A leucine near the C-terminal end of the target offers a patch of hydrocarbon on a helical surface otherwise rich in threonines and charged side chains. The target is a DUF4351 domain-containing protein from Actinomycetes, possibly a single domain of it, and the binder is a helical miniprotein of 80 residues. All structures and binding effects here come from computation, and none has been measured.

Target sequence: MTTGDMLRLEGIAEGRTEERATVVLELLTTKFGDISETVRHSVRNAPLADLTTWTTRILTAETIDAIFA

Starting binder: MFDELYEEFVKRVKEIMDEAFKEGKISEEHKERLADILEEAYREFEREYKKQGREEEAKEALKLLLDLMLELIKRVKEKQ

That leucine is the target's Leu59, which is contacted at the start by Leu34 on the binder's helix 2 and by Met69, Leu70 and Ile73 on its helix 3. The binder's Leu38, Leu62 and Leu66 meet the target's Leu27, while its Glu39 and Lys59 form salt bridges with the target's Arg20 and Glu26, respectively.

Each design makes one edit to the template, the best binder so far, and is compared with it. An edit is carried forward only when its design becomes the template.

## Design 1: E39L

E39L ranks about level with the template. Glu39, on helix 2, pairs with the target's Arg20. Leucine gives up the salt bridge but stays against that arginine and reaches the target's Val23 and Thr55. New nonpolar contact may offset the lost charge pair.

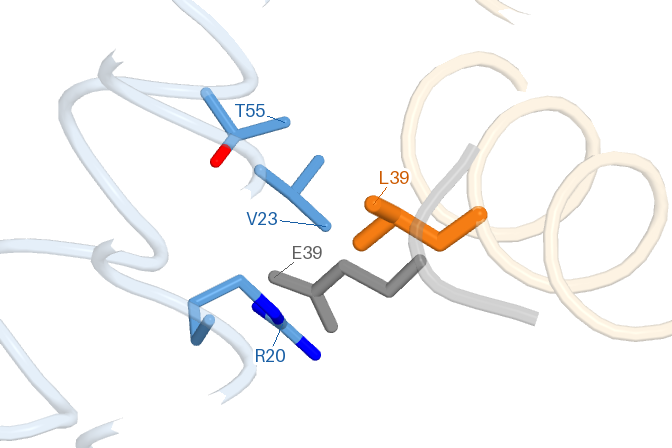
E39L beside the target's Arg20, Val23 and Thr55, with the old side chain gray, the new one orange and target residues blue. The close-ups each come from a single predicted structure, whose polar contacts are dashed; the discussion ignores those that don't recur across predictions.

## Design 2: K31N

The calculation is indifferent to K31N. Lysine and asparagine at this helix 2 position both rest against the target's Thr60. Some other contacts drop away, including binder Leu34 with target Leu59, but the positive charge appears dispensable.

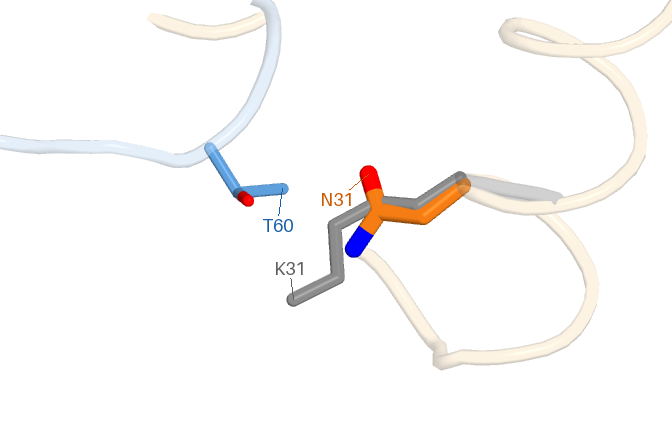
K31N near the target's Thr60, with the old binder laid onto the new pose.

## Design 3: K63R

K63R leaves predicted binding essentially unchanged. Arginine preserves lysine's charge and flexible stem on helix 3, and lies against the target's Thr30 in the same way. The salt bridge from binder Lys59 to target Glu26 disappears without evident cost.

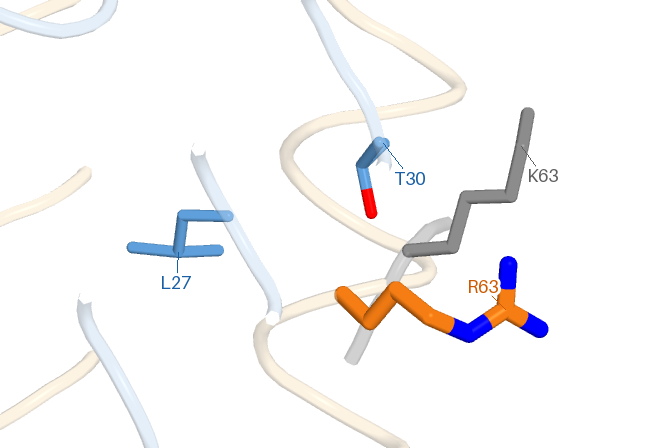
K63R with the target's Leu27 and Thr30.

## Design 4: K77R

K77R is neither favored nor disfavored by the calculation. Lys77, late in helix 3, only grazes the target's Thr60, whereas arginine hydrogen-bonds to its backbone. At the rim of an interface, such a bond competes with water and may be worth little.

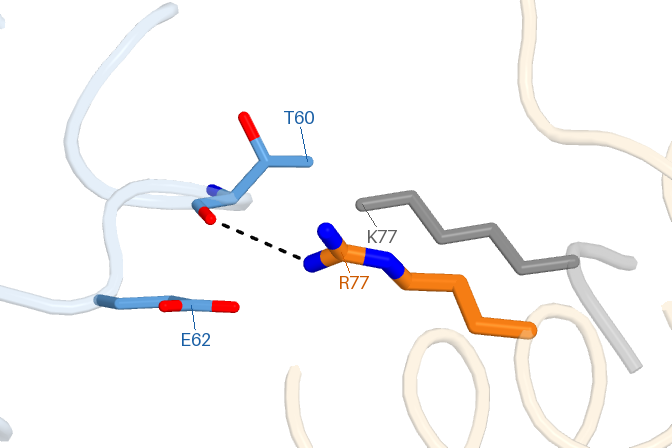
K77R with the target's Thr60 and Glu62.

## Design 5: E39D

E39D is expected to bind about as well as the template. Aspartate is one methylene shorter than glutamate, yet it retains both the contact and the salt bridge with the target's Arg20.

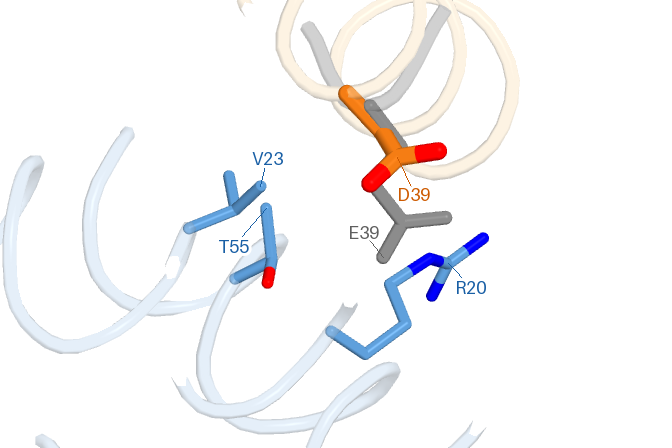
E39D with the target's Arg20, Val23 and Thr55.

## Design 6: M69I

M69I is predicted to improve binding, and this design becomes the template. Met69, on helix 3, lies against the target's Leu59, while isoleucine only brushes it. The contacts therefore do not explain the gain. One possibility is that the stiffer, branched side chain helps settle the binder's own helices.

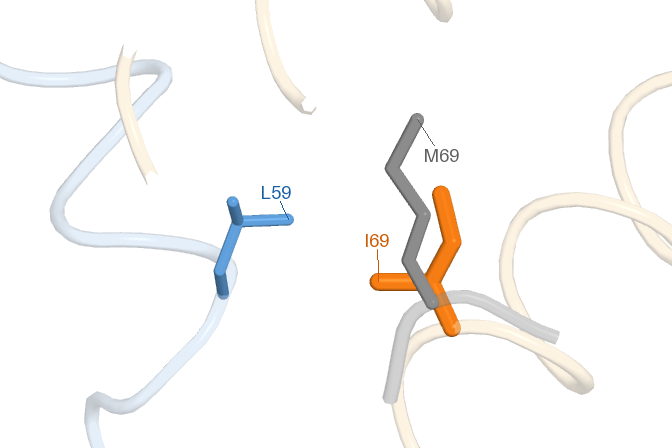
M69I beside the target's Leu59.

## Design 7: A35Y

With A35Y, the ranking hardly moves. Ala35, on helix 2, touches the target's Thr55, and tyrosine extends to its Val23 and Leu27 as well. Meanwhile binder Lys31 loses contact with target Leu59, and binder Glu39 fits less closely against target Arg20. The ring seems to trade some contacts for others.

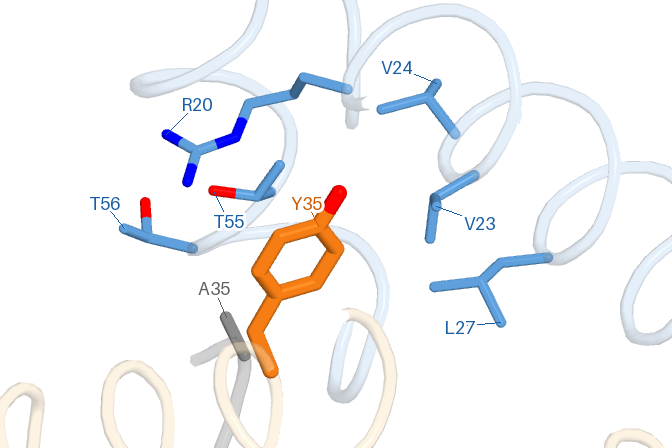
A35Y among the target's Arg20, Val23, Leu27, Thr55 and Thr56.

## Design 8: L38Y

L38Y is expected to give a weaker binder. Leu38, on helix 2, meets the target's Leu27, and tyrosine keeps that contact while adding Val23. However, the binder's Lys31 and Leu34 both leave the target's Leu59, and its Lys63 leaves the target's Thr30. A larger side chain in this central position probably pushes the surrounding surfaces apart.

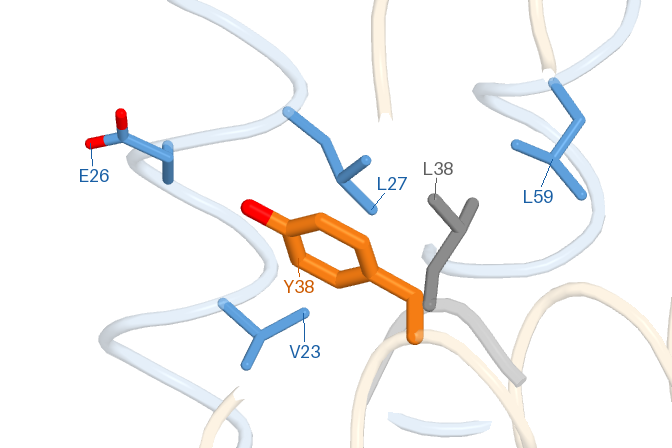
L38Y with the target's Val23, Glu26, Leu27 and Leu59.

## Design 9: K59H

K59H makes no clear difference to predicted binding. In the current template, the binder's Lys59 on helix 3 makes only glancing contact with the target's Glu26. Histidine forms a hydrogen bond to it, but this polar pairing at the edge appears to add little.

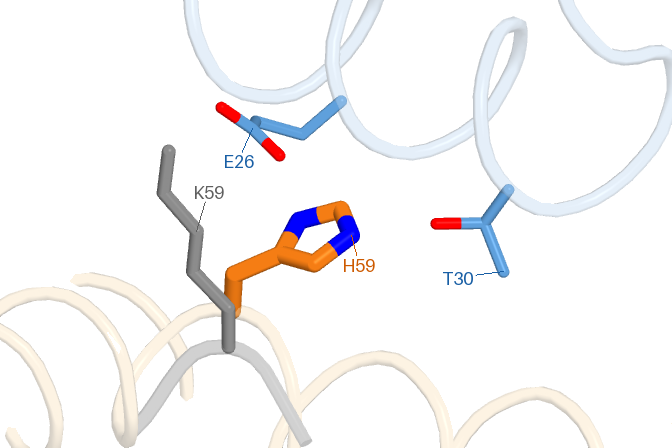
K59H with the target's Glu26 and Thr30.

## Design 10: L66Y

L66Y is disfavored by the calculation. Leu66, on helix 3, sits against the target's Leu27 and Thr30. Tyrosine also reaches the target's Ile58 and Leu59, and hydrogen-bonds to the Ile58 backbone. In exchange, binder Leu38 parts from target Leu27, and binder Leu70 from target Lys31. Accommodating the hydroxyl, which must shed water to enter, may cost more than its bond returns.

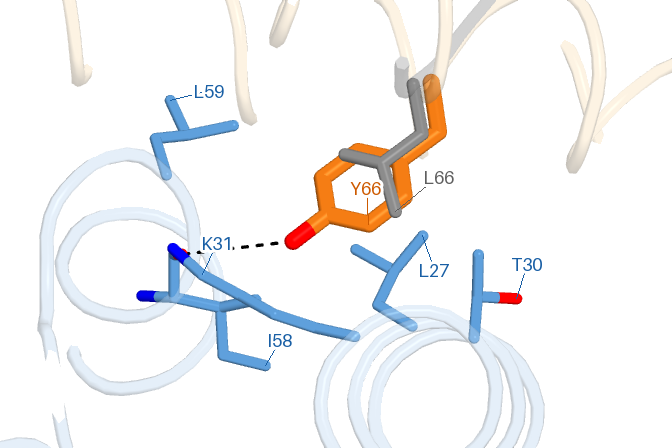
L66Y among the target's Leu27, Thr30, Lys31, Ile58 and Leu59.

## Design 11: E39D

E39D, now on the template carrying Ile69, again ranks about the same. The salt bridge to the target's Arg20 survives, and binder Leu62 gains contact with target Leu27. Either acid appears to serve equally well.

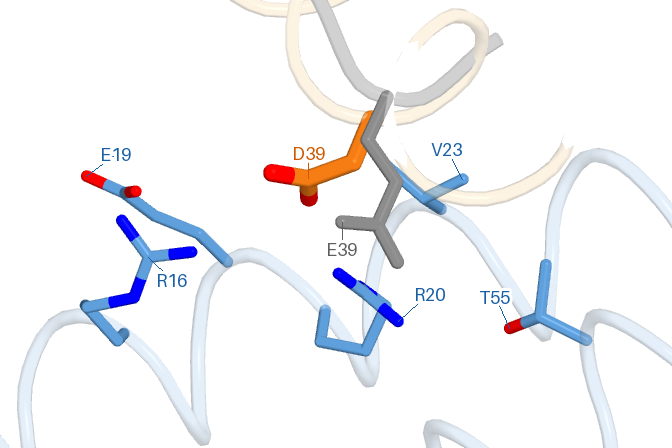
E39D with the target's Arg16, Glu19, Arg20, Val23 and Thr55.

## Design 12: L62F

By the model, L62F is no more or less likely to bind. Leu62, on helix 3, skims the target's Glu26, and phenylalanine only skims Glu26 and Val23. The ring finds no snug seat, and binder Lys63 loses its contact with target Thr30.

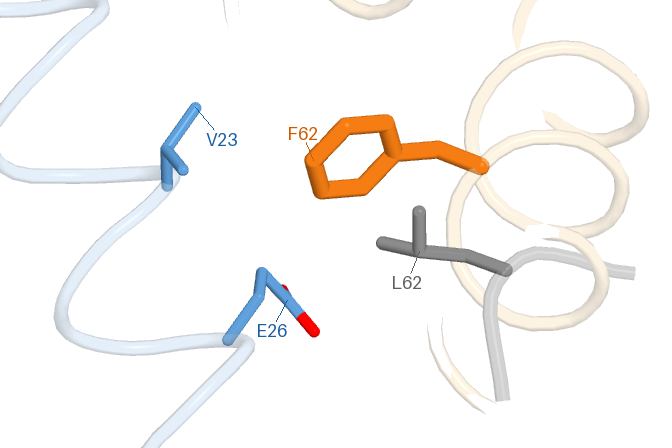
L62F near the target's Val23 and Glu26.

## Design 13: I26L

I26L has no appreciable effect on the ranking. The binder's Ile26 lies in a loop and has no consistent contact with the target. Leucine just reaches the target's Thr60, probably too lightly to matter.

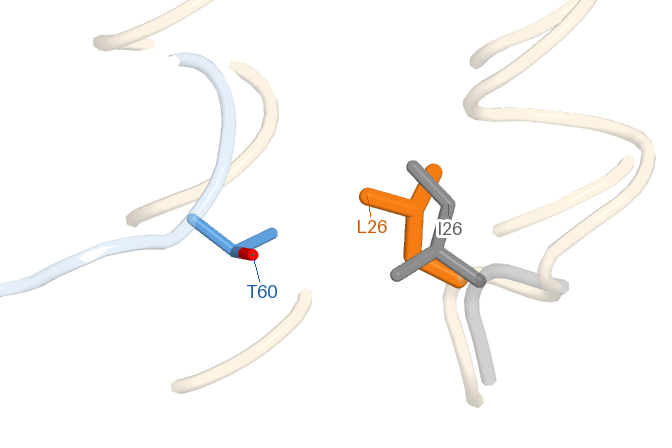
I26L near the target's Thr60.

## Design 14: E39W

E39W is predicted to impair binding. Tryptophan gives up the salt bridge and lies against the target's Arg20 and Val23. Some contacts form on helix 3, while binder Lys31 loses target Leu59. Leucine also lacked the salt bridge and was tolerated, so the bulk or shape of the indole is a likelier cause than the missing charge.

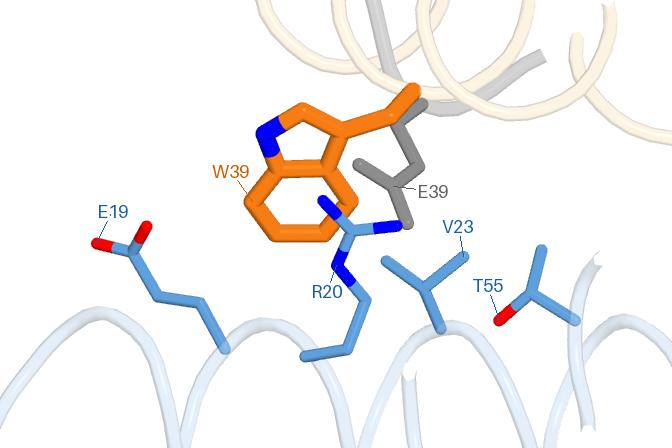
E39W with the target's Glu19, Arg20, Val23 and Thr55.

## Design 15: K63Y

K63Y makes the binder far less likely to bind, by the model. Lys63 rests against the target's Thr30, but with tyrosine the calculation cannot place the binder reliably, so there are no new contacts to interpret. Since arginine was tolerated, the position may need flexibility, positive charge or both.

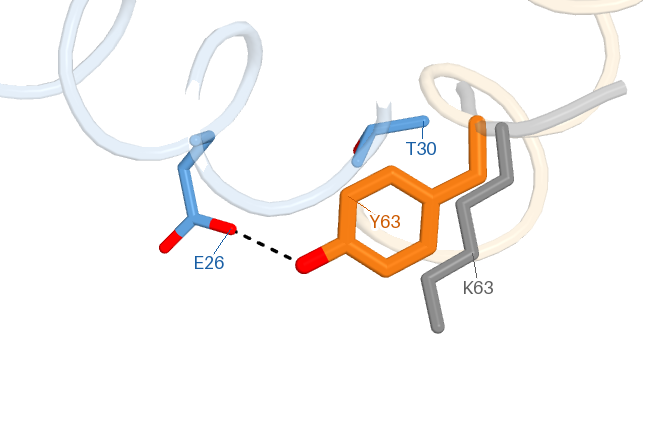
K63Y with the target's Glu26 and Thr30.

## Design 16: K31E

K31E ranks worse than the template. The binder's Lys31 now lies along the target's Thr56 and Leu59, and glutamate keeps only Thr56. Neutral asparagine was tolerated on the starting binder, which suggests that negative charge is the difficulty, perhaps because a carboxylate is a poor neighbor for the leucine patch.

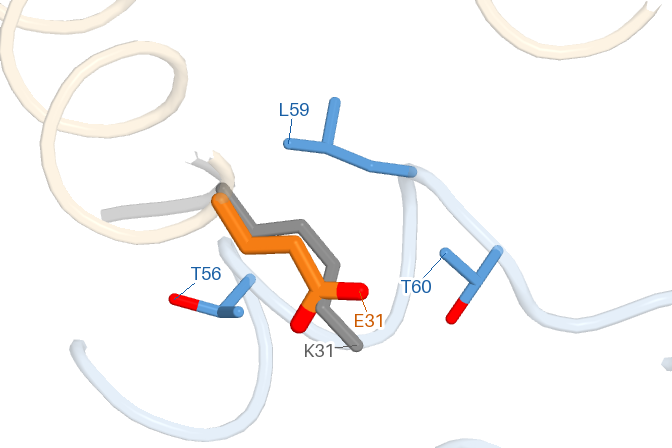
K31E with the target's Thr56, Leu59 and Thr60.

## Design 17: L66F

L66F is strongly favored by the calculation and joins M69I in the template. Phenylalanine keeps leucine's contacts with the target's Leu27 and Thr30 and adds its Lys31, Ile58 and Leu59, bridging the target's helices. Binder Glu39 also gains a hydrogen bond to target Thr55. The gain comes even though binder Leu70 leaves target Leu59 and like charges draw close, binder Arg43 to target Arg16 and binder Glu46 to target Glu19.

Compare tyrosine, which reached much the same region from the same template and ranked worse. The two side chains differ only by a hydroxyl, so this pocket seems to suit a ring without a polar tip.

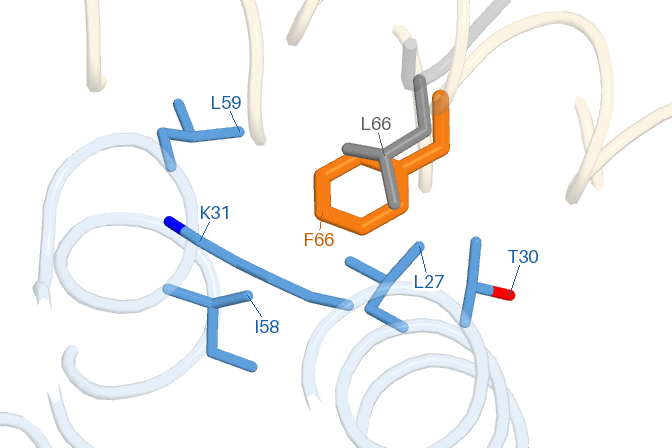
L66F among the target's Leu27, Thr30, Lys31, Ile58 and Leu59.

## Design 18: L34E

L34E is expected to be a much weaker binder. Leu34, on helix 2, covers the target's Leu59, and with glutamate no dependable arrangement of the complex emerges. A plausible reason is that a charge at this nonpolar contact loses water without finding a partner.

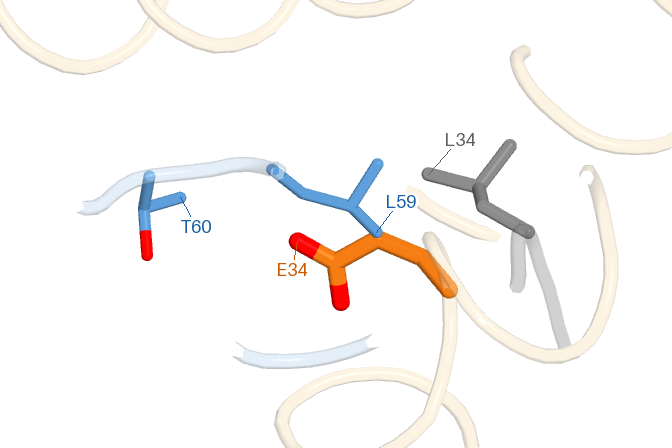
L34E near the target's Leu59 and Thr60, with the variant laid onto the earlier design's pose.

## Design 19: E39F

E39F is predicted to improve binding and is carried forward. Glutamate's salt bridge to the target's Arg20 and hydrogen bond to its Thr55 give way to a ring lying against the target's Arg20, Val23, Thr52 and Thr55. Phenylalanine may cover this patch more fully than leucine while fitting more easily than tryptophan. Those residues were tested before Phe66 was present, however, so the comparison is imperfect.

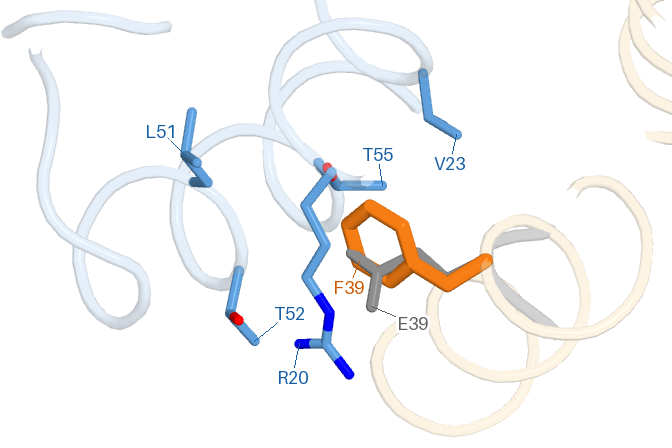
E39F with the target's Arg20, Val23, Leu51, Thr52 and Thr55.

## What the target wants

The best design combines M69I, L66F and E39F. It ranks far better than the starting binder, and its interface is predicted with confidence.

Final binder: MFDELYEEFVKRVKEIMDEAFKEGKISEEHKERLADILFEAYREFEREYKKQGREEEAKEALKLLFDLILELIKRVKEKQ

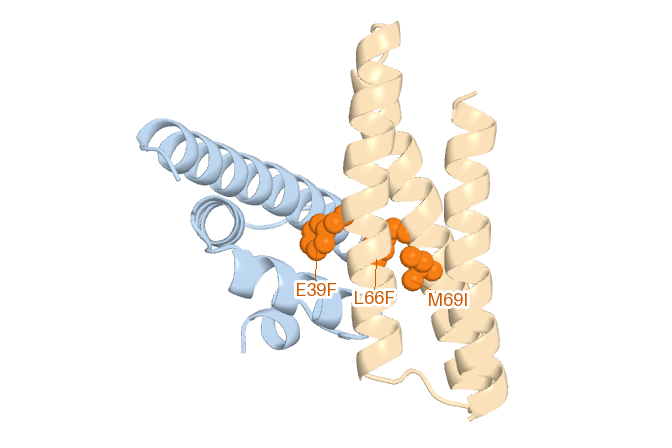
The final complex, with the target pale blue, the binder pale orange and the side chains that differ from the start as orange spheres.

The predictions favor nonpolar coverage of the target's Val23, Leu27, Ile58 and Leu59 and the nearby threonines. On the binder, phenylalanine at 66 gives the largest predicted gain, and phenylalanine at 39 is preferred to a salt bridge with the target's Arg20. Leucines at 34 and 38 are best kept against the target's Leu59 and Leu27, respectively. Isoleucine is favored over methionine at 69, although its contacts do not show why, and position 63 accepts a long, basic side chain beside the target's Thr30.

The calculation disfavors negative charge at binder positions 31 and 34, tyrosine at 38, 63 and 66, and tryptophan at 39. Extra hydrogen bonds from the binder's rim positions 59 and 77 bring no predicted benefit. What the predictions favor most is a hydrophobic side chain that fills the available space while leaving its neighbors largely seated on the target.